# Fitting a nanobody to a strand-and-helix surface

A surface that mixes charged side chains with small residues and exposed backbone poses an awkward problem: a binder has to bury enough area while leaving the polar groups with either water or a partner. Here that surface belonged to the UPF0235 protein C15orf40 homolog from Rhabditida, and the binder was a nanobody.

Target sequence: MKSSKKGAKAGGTKEAPPPAKALSAISINDKGQVVLRIHAKPGAKKSVVTDIGAEEIGVAIAAPPRDGAANEELVSAMMEFLGLRKAEIDFDKGAKSRSKVLLVSTSRFSKEDIEAKLHQCVADK

Starting nanobody: EVQLVESGGGLVQAGGSLRLSCAASGFTSNPAAMYWYRQAPGKQRVVVASINEDDYTFYSNSVKGRFTISRDNAKNTVYLQMNSLKPEDTAVYYCARVDLTEKGVDVHWGQGTQVTVSS

This is the structural model for those sequences.
């Protein structure tokens, strides 16, 4: 039995993984894109941001509760709320789930700008 | 009939403090979120701070570290503690309440309270 790995870790601390943290509602991924975690509420009369929490952005969606319709409306509404062009926002995950993920690729707005815009659009309508 | 009433505005010297209150009446449930916005003369109304039903808070960059939003659910009241006030904070401050409905939201506004910060 050969166990010869002890000498390679002089001075290294074993980093425990950080405590599991809830994913942030608004974060930045390894590609520099802003990640938006959405709690979708289909069947609304008008698409609006309903609330912004630590883990998800609540969005009421003016579309019937069919996967394709709600997903298309969510992307369109978020473009409008954030002042983004079509090329700057993509649907990433959650096509059949109320927990959806959008990716924002823009050099014009920081993550902090995007968060402020979400809060601003709630009060604007 | 539902109502939001702001109070606590006034004239204060730069560096001073004020505490705004927003008292809600006539509502039958807790709000999804409460907001403070402000509108300076000739400018659009902009977000200052918010608190949601889980006590998650947001502050605009211009006020972060100086203003604190809080609430007392027993009194149906939301507060904005404003410290280290600057002349740039001069505005009408509005309380807004967001309530969820079956198919969206209702947003209710107060009438506003004037804050004037003199140099």
């Amino acid at each position: 039995m050969k166990s010869s790995k002890k000498g390679a870790k002089a001075g290294g601390t074993k980093e425990a993984p950080p405590p599991a943290k809830a994913l942030s509602a608004i974060s930045i991924n390894d590609k520099g894109q802003v990640v938006l975690r959405i709690h979708a509420k289909p069947g609304a009369k008008k698409s609006v941001v309903t609330d912004i929490g630590a883990e998800e952005i609540g969005v009421a969606i003016a579309a019937p509760p069919r996967d394709g319709a709600a997903n298309e409306e969510l992307v369109s509404a978020m473009m409008e709320f954030l002042g983004l062009r079509k090329a700057e926002i993509d649907f990433d995950k959650g096509a059949k789930s109320r927990s959806k993920v959008l990716l924002v690729s823009t050099s014009r707005f920081s993550k902090e700008d995007i968060e402020a815009k979400l809060h601003q659009c709630v009060a604007d309508k | 009939e539902v109502q939001l009433v702001e109070s606590g505005g006034g004239l204060v010297q730069a560096g001073g403090s004020l505490r705004l209150s927003c008292a809600a009446s006539g509502f039958t449930s807790n709000p999804a979120a409460m907001y403070w916005y402000r509108q300076a003369p000739g400018k659009q109304r902009v977000v200052v701070a918010s608190i949601n039903e889980d006590d998650y808070t947001f502050y605009s960059n211009s006020v972060k570290g100086r203003f604190t939003i809080s609430r007392d659910n027993a009194k149906n009241t939301v507060y904005l503690q404003m410290n280290s006030l600057k002349p740039e904070d001069t505005a009408v401050y509005y309380c807004a309440r967001v309530d969820l409905t079956e198919k969206g939201v209702d947003v209710h506004w107060g009438q506003g309270t004037q804050v004037t910060v003199s140099s």

The site spanned a helix carrying target residues E115 to A123, a strand bearing T50, D51 and I52, and the flanking loops. Numbering runs sequentially along each chain, not by an antibody scheme. All structures were modeled, and every verdict on binding is a prediction from the computed interface, not a measurement.

## 1. F58W

The calculation favored F58W, in CDR2, making this candidate the current lead. Both rings lay against E115, A116 and H119 on the target helix, so the broader indole probably covered the same patch more fully. Elsewhere, binder K103 gained contact with target K45, and binder Y35 lost its hydrogen bond to H119.

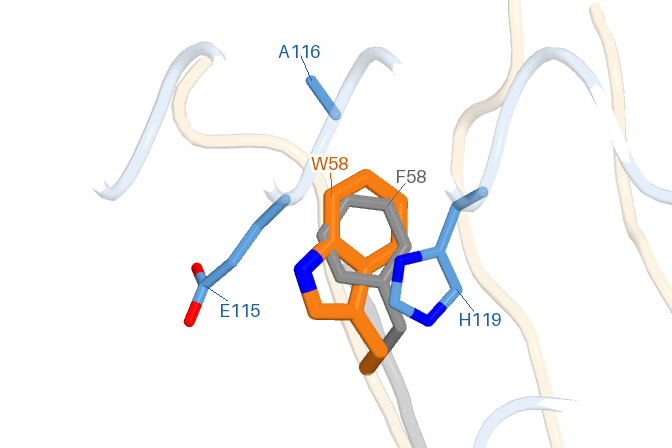
F58W, with the old side chain in gray, the new one in orange, and target E115, A116 and H119 in blue. Each close-up shows one of several predicted models, with close polar atoms joined by dashes; only those that persist from model to model count as bonds in the text.

## 2. Y56F and V107A

Pairing Y56F in CDR2 with V107A in CDR3 made predicted binding much weaker. In the lead, Y56 rested on target G53 and A54, and V107 on target A123. The swaps removed a hydroxyl and some nonpolar bulk, but the candidate could not be placed reliably, leaving the share of each unclear.

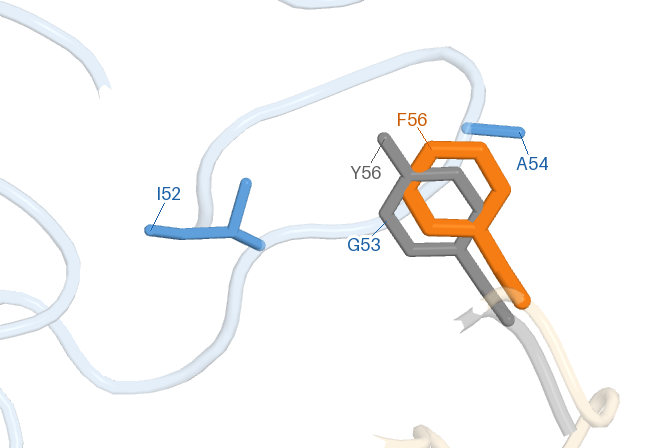
Y56F beside target I52, G53 and A54.

## 3. V107W

V107W was strongly disfavored. The valine had touched target A123 at the end of the helix, where an indole may be too large, although there was no trustworthy pose to confirm that.

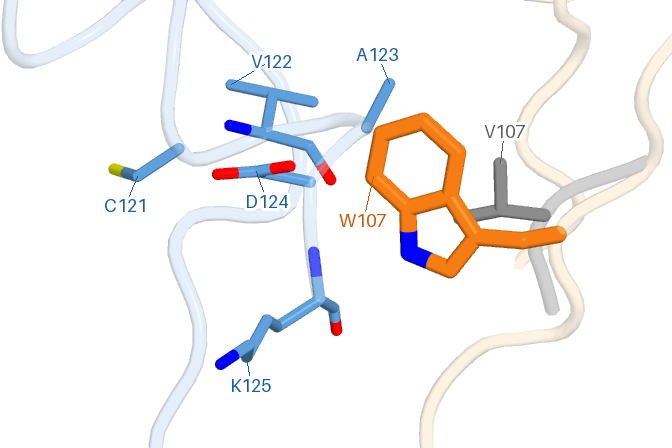
V107W laid onto the lead's pose, near target C121 through K125.

## 4. W58Q and K103W

Together, W58Q and the CDR3 swap K103W were predicted to be very harmful. They replaced the ring on the target helix and a lysine that lay against target K45 despite their like charges. No dependable arrangement emerged, so any relief of repulsion was apparently outweighed.

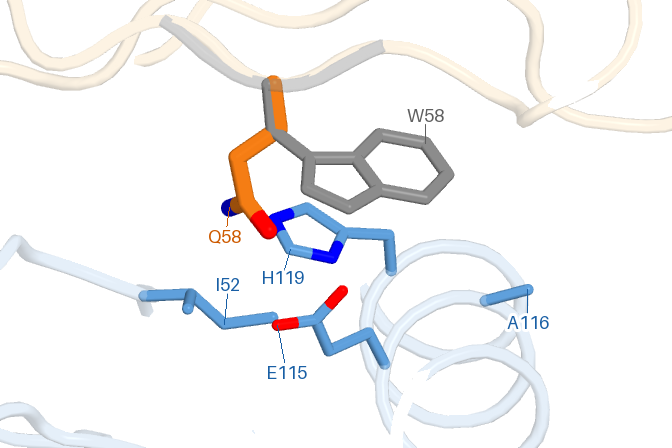
W58Q superimposed on the lead's pose, with target I52, E115, A116 and H119.

## 5. Y56F

With Y56F alone, predicted binding was weaker. The ring still covered target G53 and A54, though binder K103 lost its contact with target K45. The local contacts do not explain why the hydroxyl mattered.

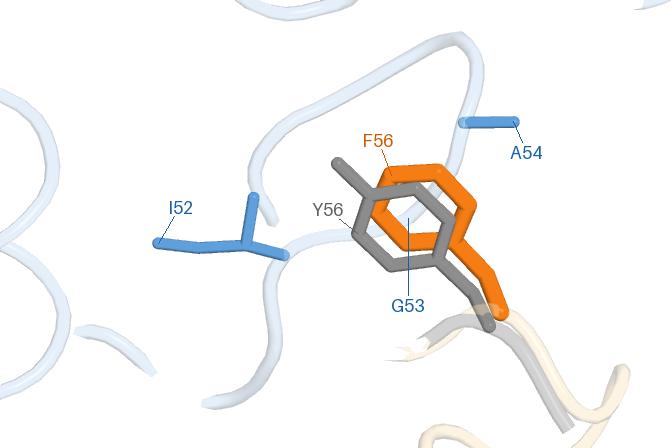
Y56F and target residues I52, G53 and A54.

## 6. E53L

E53L, in CDR2, was predicted to be helpful and joined F58W in the current lead. The glutamate had no steady partner, and the leucine only grazed target D51. However, binder N52 now lay against D51 and hydrogen-bonded to it, while binder K103 lost contact with target K45. Removing a negative charge plausibly made it easier for CDR2 to approach the aspartate.

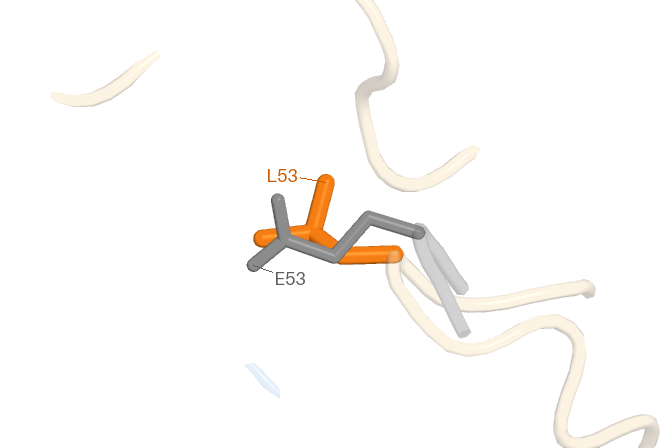
E53L, with no target residue near enough to be drawn.

## 7. L53Y and V107W

The calculation strongly disfavored L53Y combined with V107W. In the lead, L53 brushed target D51, and V107 touched target A123 and K125; the candidate's placement was uncertain. V107W had been very harmful alone and could account for the loss, so this says little about tyrosine at 53.

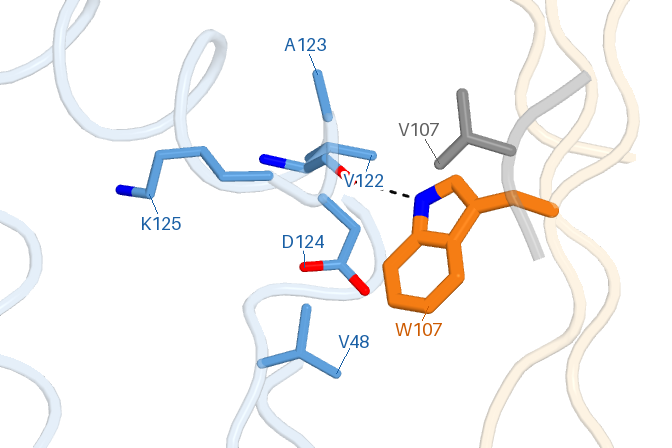
V107W among target V48 and V122 through K125.

## 8. V105W

Predicted binding became far weaker with V105W in CDR3. The valine had sat against target strand residues V48 and T50. The complex could not be modeled with confidence, but a reasonable inference is that this spot suits a compact side chain.

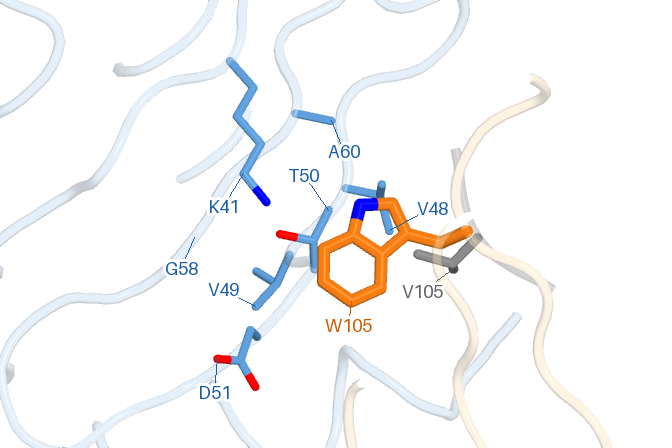
V105W overlaid on the lead's pose, with nearby target residues including K41, V48, T50 and A60.

## 9. Y56K and L100R

The candidate carrying Y56K and the CDR3 swap L100R was heavily disfavored. R100 formed a salt bridge with target D51 but gave up leucine's packing on T50. K56 only skimmed target A54, where tyrosine had covered both G53 and A54, and binder N52 lost its hold on D51. The new ion pair apparently could not repay these losses, though neither swap can be blamed alone.

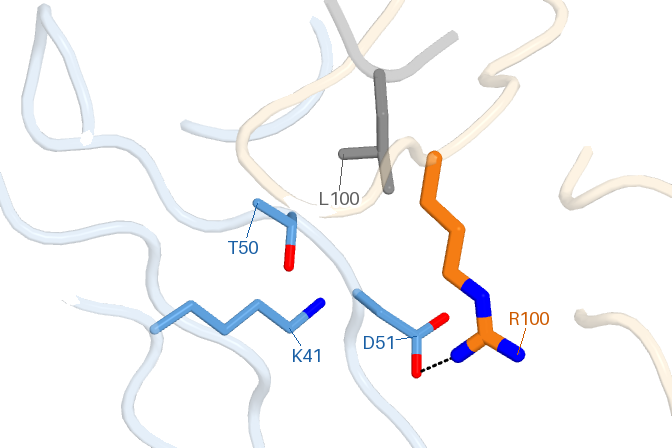
L100R with target K41, T50 and D51.

## 10. A33S and N52A

A33S in CDR1 and N52A in CDR2 gave stronger predicted binding, and both entered the current lead. The hydrogen bond to target D51 passed from N52 to S33, leaving A52 in only light contact with the target. Binder D54 now lay on target G53 and hydrogen-bonded to the A54 backbone, and binder K103 regained target K45. A small donor and a trimmed neighbor may have let the loops settle closer, but the credit belongs to the pair.

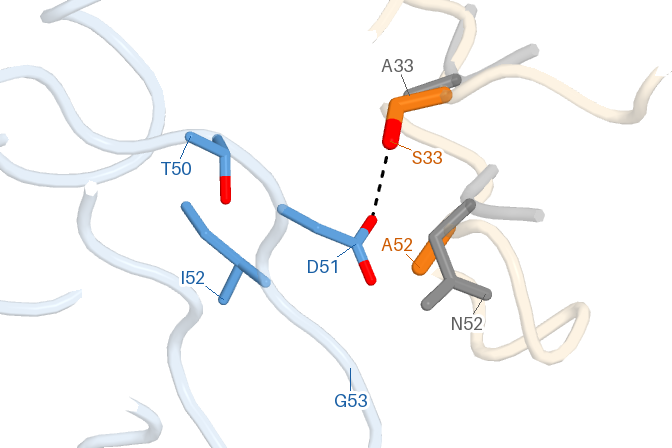
N52A and A33S alongside target T50, D51, I52 and G53.

## 11. S33Y and L53H

S33Y with L53H was predicted to do considerable harm. Y33 spread over target T50, D51 and I52 without serine's hydrogen bond, while H53 bonded to D51. Binder Y35 regained its bond to target H119, but binder Y37, D54 and W109 lost packing on target Q120, G53 and V122, respectively. Added bulk at the strand may have shifted the whole nanobody.

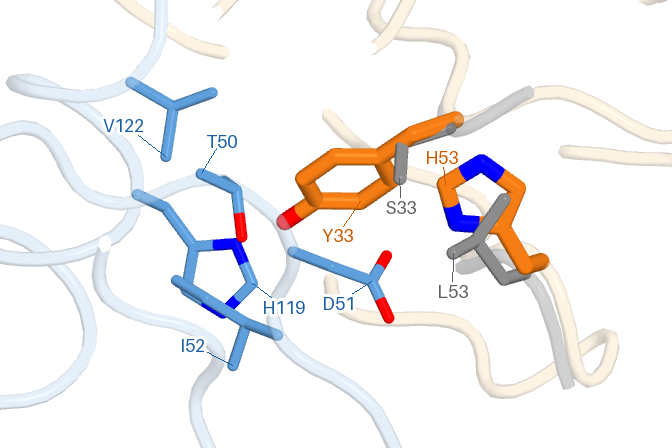
S33Y and L53H with target T50, D51, I52, H119 and V122.

## 12. S33D and G104R

Predicted binding fell sharply when S33D accompanied G104R in CDR3. S33 had hydrogen-bonded to target D51, and G104 had just reached target V48 and A60. Repulsion between the aspartates and crowding by the arginine are both plausible, but no reliable pose was available to distinguish them.

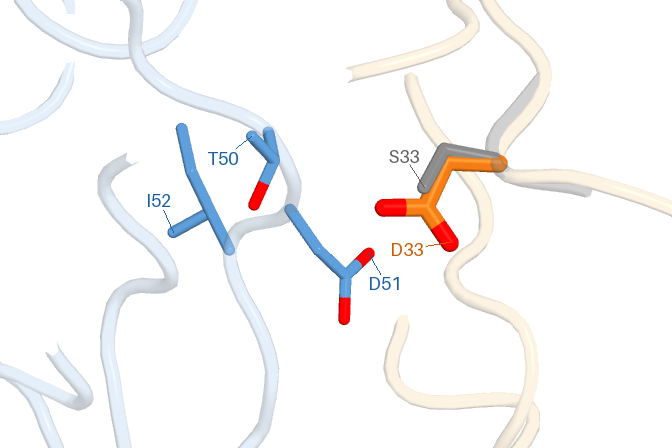
S33D placed on the lead's pose, next to target T50, D51 and I52.

## 13. W58T

The single swap W58T was strongly disfavored by the calculation. Tryptophan had covered target E115, A116 and H119, and without it the candidate had no well-defined placement. Threonine is probably too small to span that patch, consistent with the advantage of tryptophan over phenylalanine.

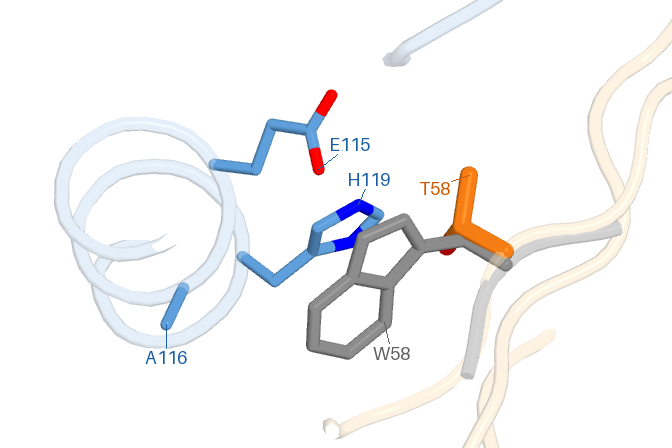
W58T facing target E115, A116 and H119.

## 14. A52Y

A52Y was predicted to be harmful. Where alanine had made only glancing contact, tyrosine packed against target I52 and H119 and hydrogen-bonded to the histidine. Binder Y56, V98 and V107 also gained contacts. However, framework Y37 lost its hydrogen bonds to the target backbone at H119 and A123, along with its packing on V122, which suggests that those interactions were worth more than the additions.

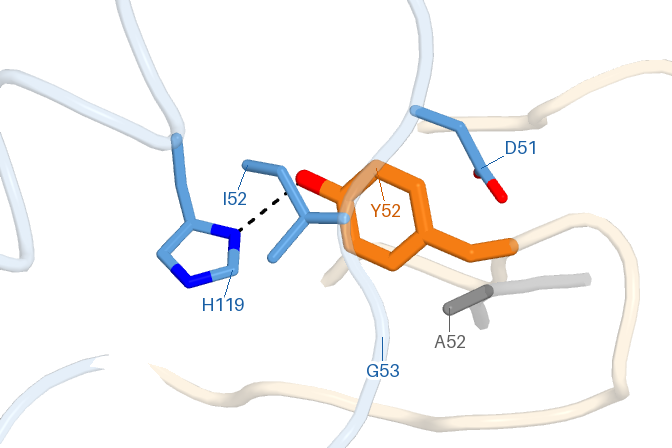
A52Y amid target D51, I52, G53 and H119.

## 15. L53R and K103G

L53R with K103G was predicted to be harmless but offered no clear gain, so the current lead stood. R53 kept leucine's contacts with target D51, adding a salt bridge to it and a hydrogen bond to the T50 backbone. G103 kept the backbone hydrogen bond to target K45 but lost the packing there. The effects may have canceled, or both may have been small.

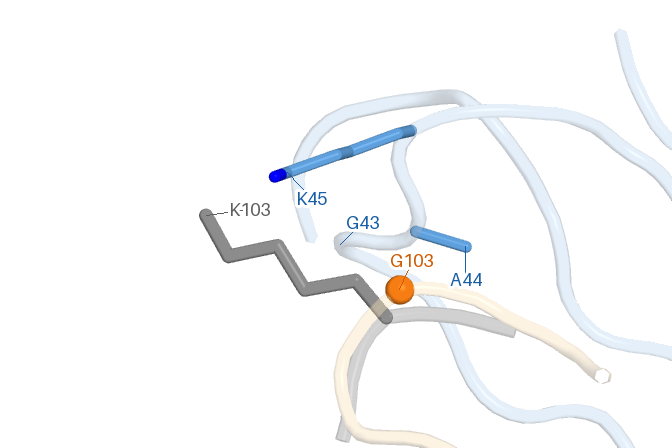
K103G beside target G43, A44 and K45.

## The best candidate and what this target wants

Candidate 10 ranked best overall, carrying A33S, N52A, E53L and F58W. Its interface was modeled with confidence, and its predicted binding was far stronger than that of the starting nanobody.

Final nanobody: EVQLVESGGGLVQAGGSLRLSCAASGFTSNPASMYWYRQAPGKQRVVVASIALDDYTWYSNSVKGRFTISRDNAKNTVYLQMNSLKPEDTAVYYCARVDLTEKGVDVHWGQGTQVTVSS

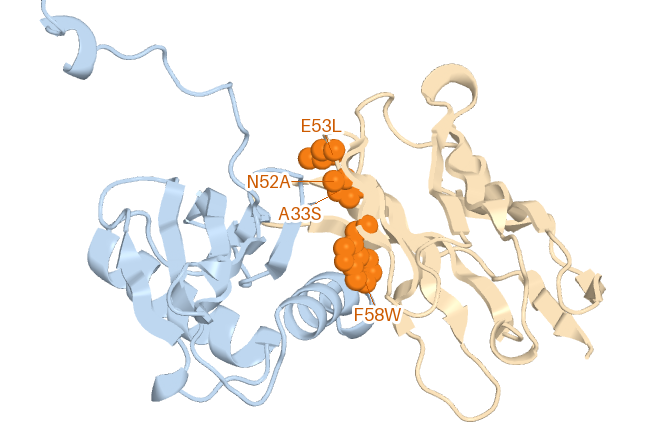
The final complex, with the target in pale blue, the binder in pale orange, and side chains that differ from the start as orange spheres.

Along the target helix, the predictions favor a broad aromatic at binder position 58, with tryptophan the best of those tried. Binder Y35, Y37, R45, V47, S50, V98 and W109 completed that face, with Y37 hydrogen-bonding to the target backbone, though none of these was varied.

Around target D51, they favor a small hydrogen-bond donor at binder position 33 paired with a small residue at 52, and leucine over glutamate at 53, where arginine may also serve. Tyrosine is preferred at 56, over the target's G53 and A54, and the best candidate kept aliphatic side chains at CDR3 positions 100, 105 and 107.

The predictions argue against tryptophan at 105 or 107, tyrosine at 52 and a small residue at 58. Paired swaps also cast doubt on bulk or negative charge at 33. An added salt bridge or hydrogen bond should not be expected to help if it costs contacts that already seat the nanobody.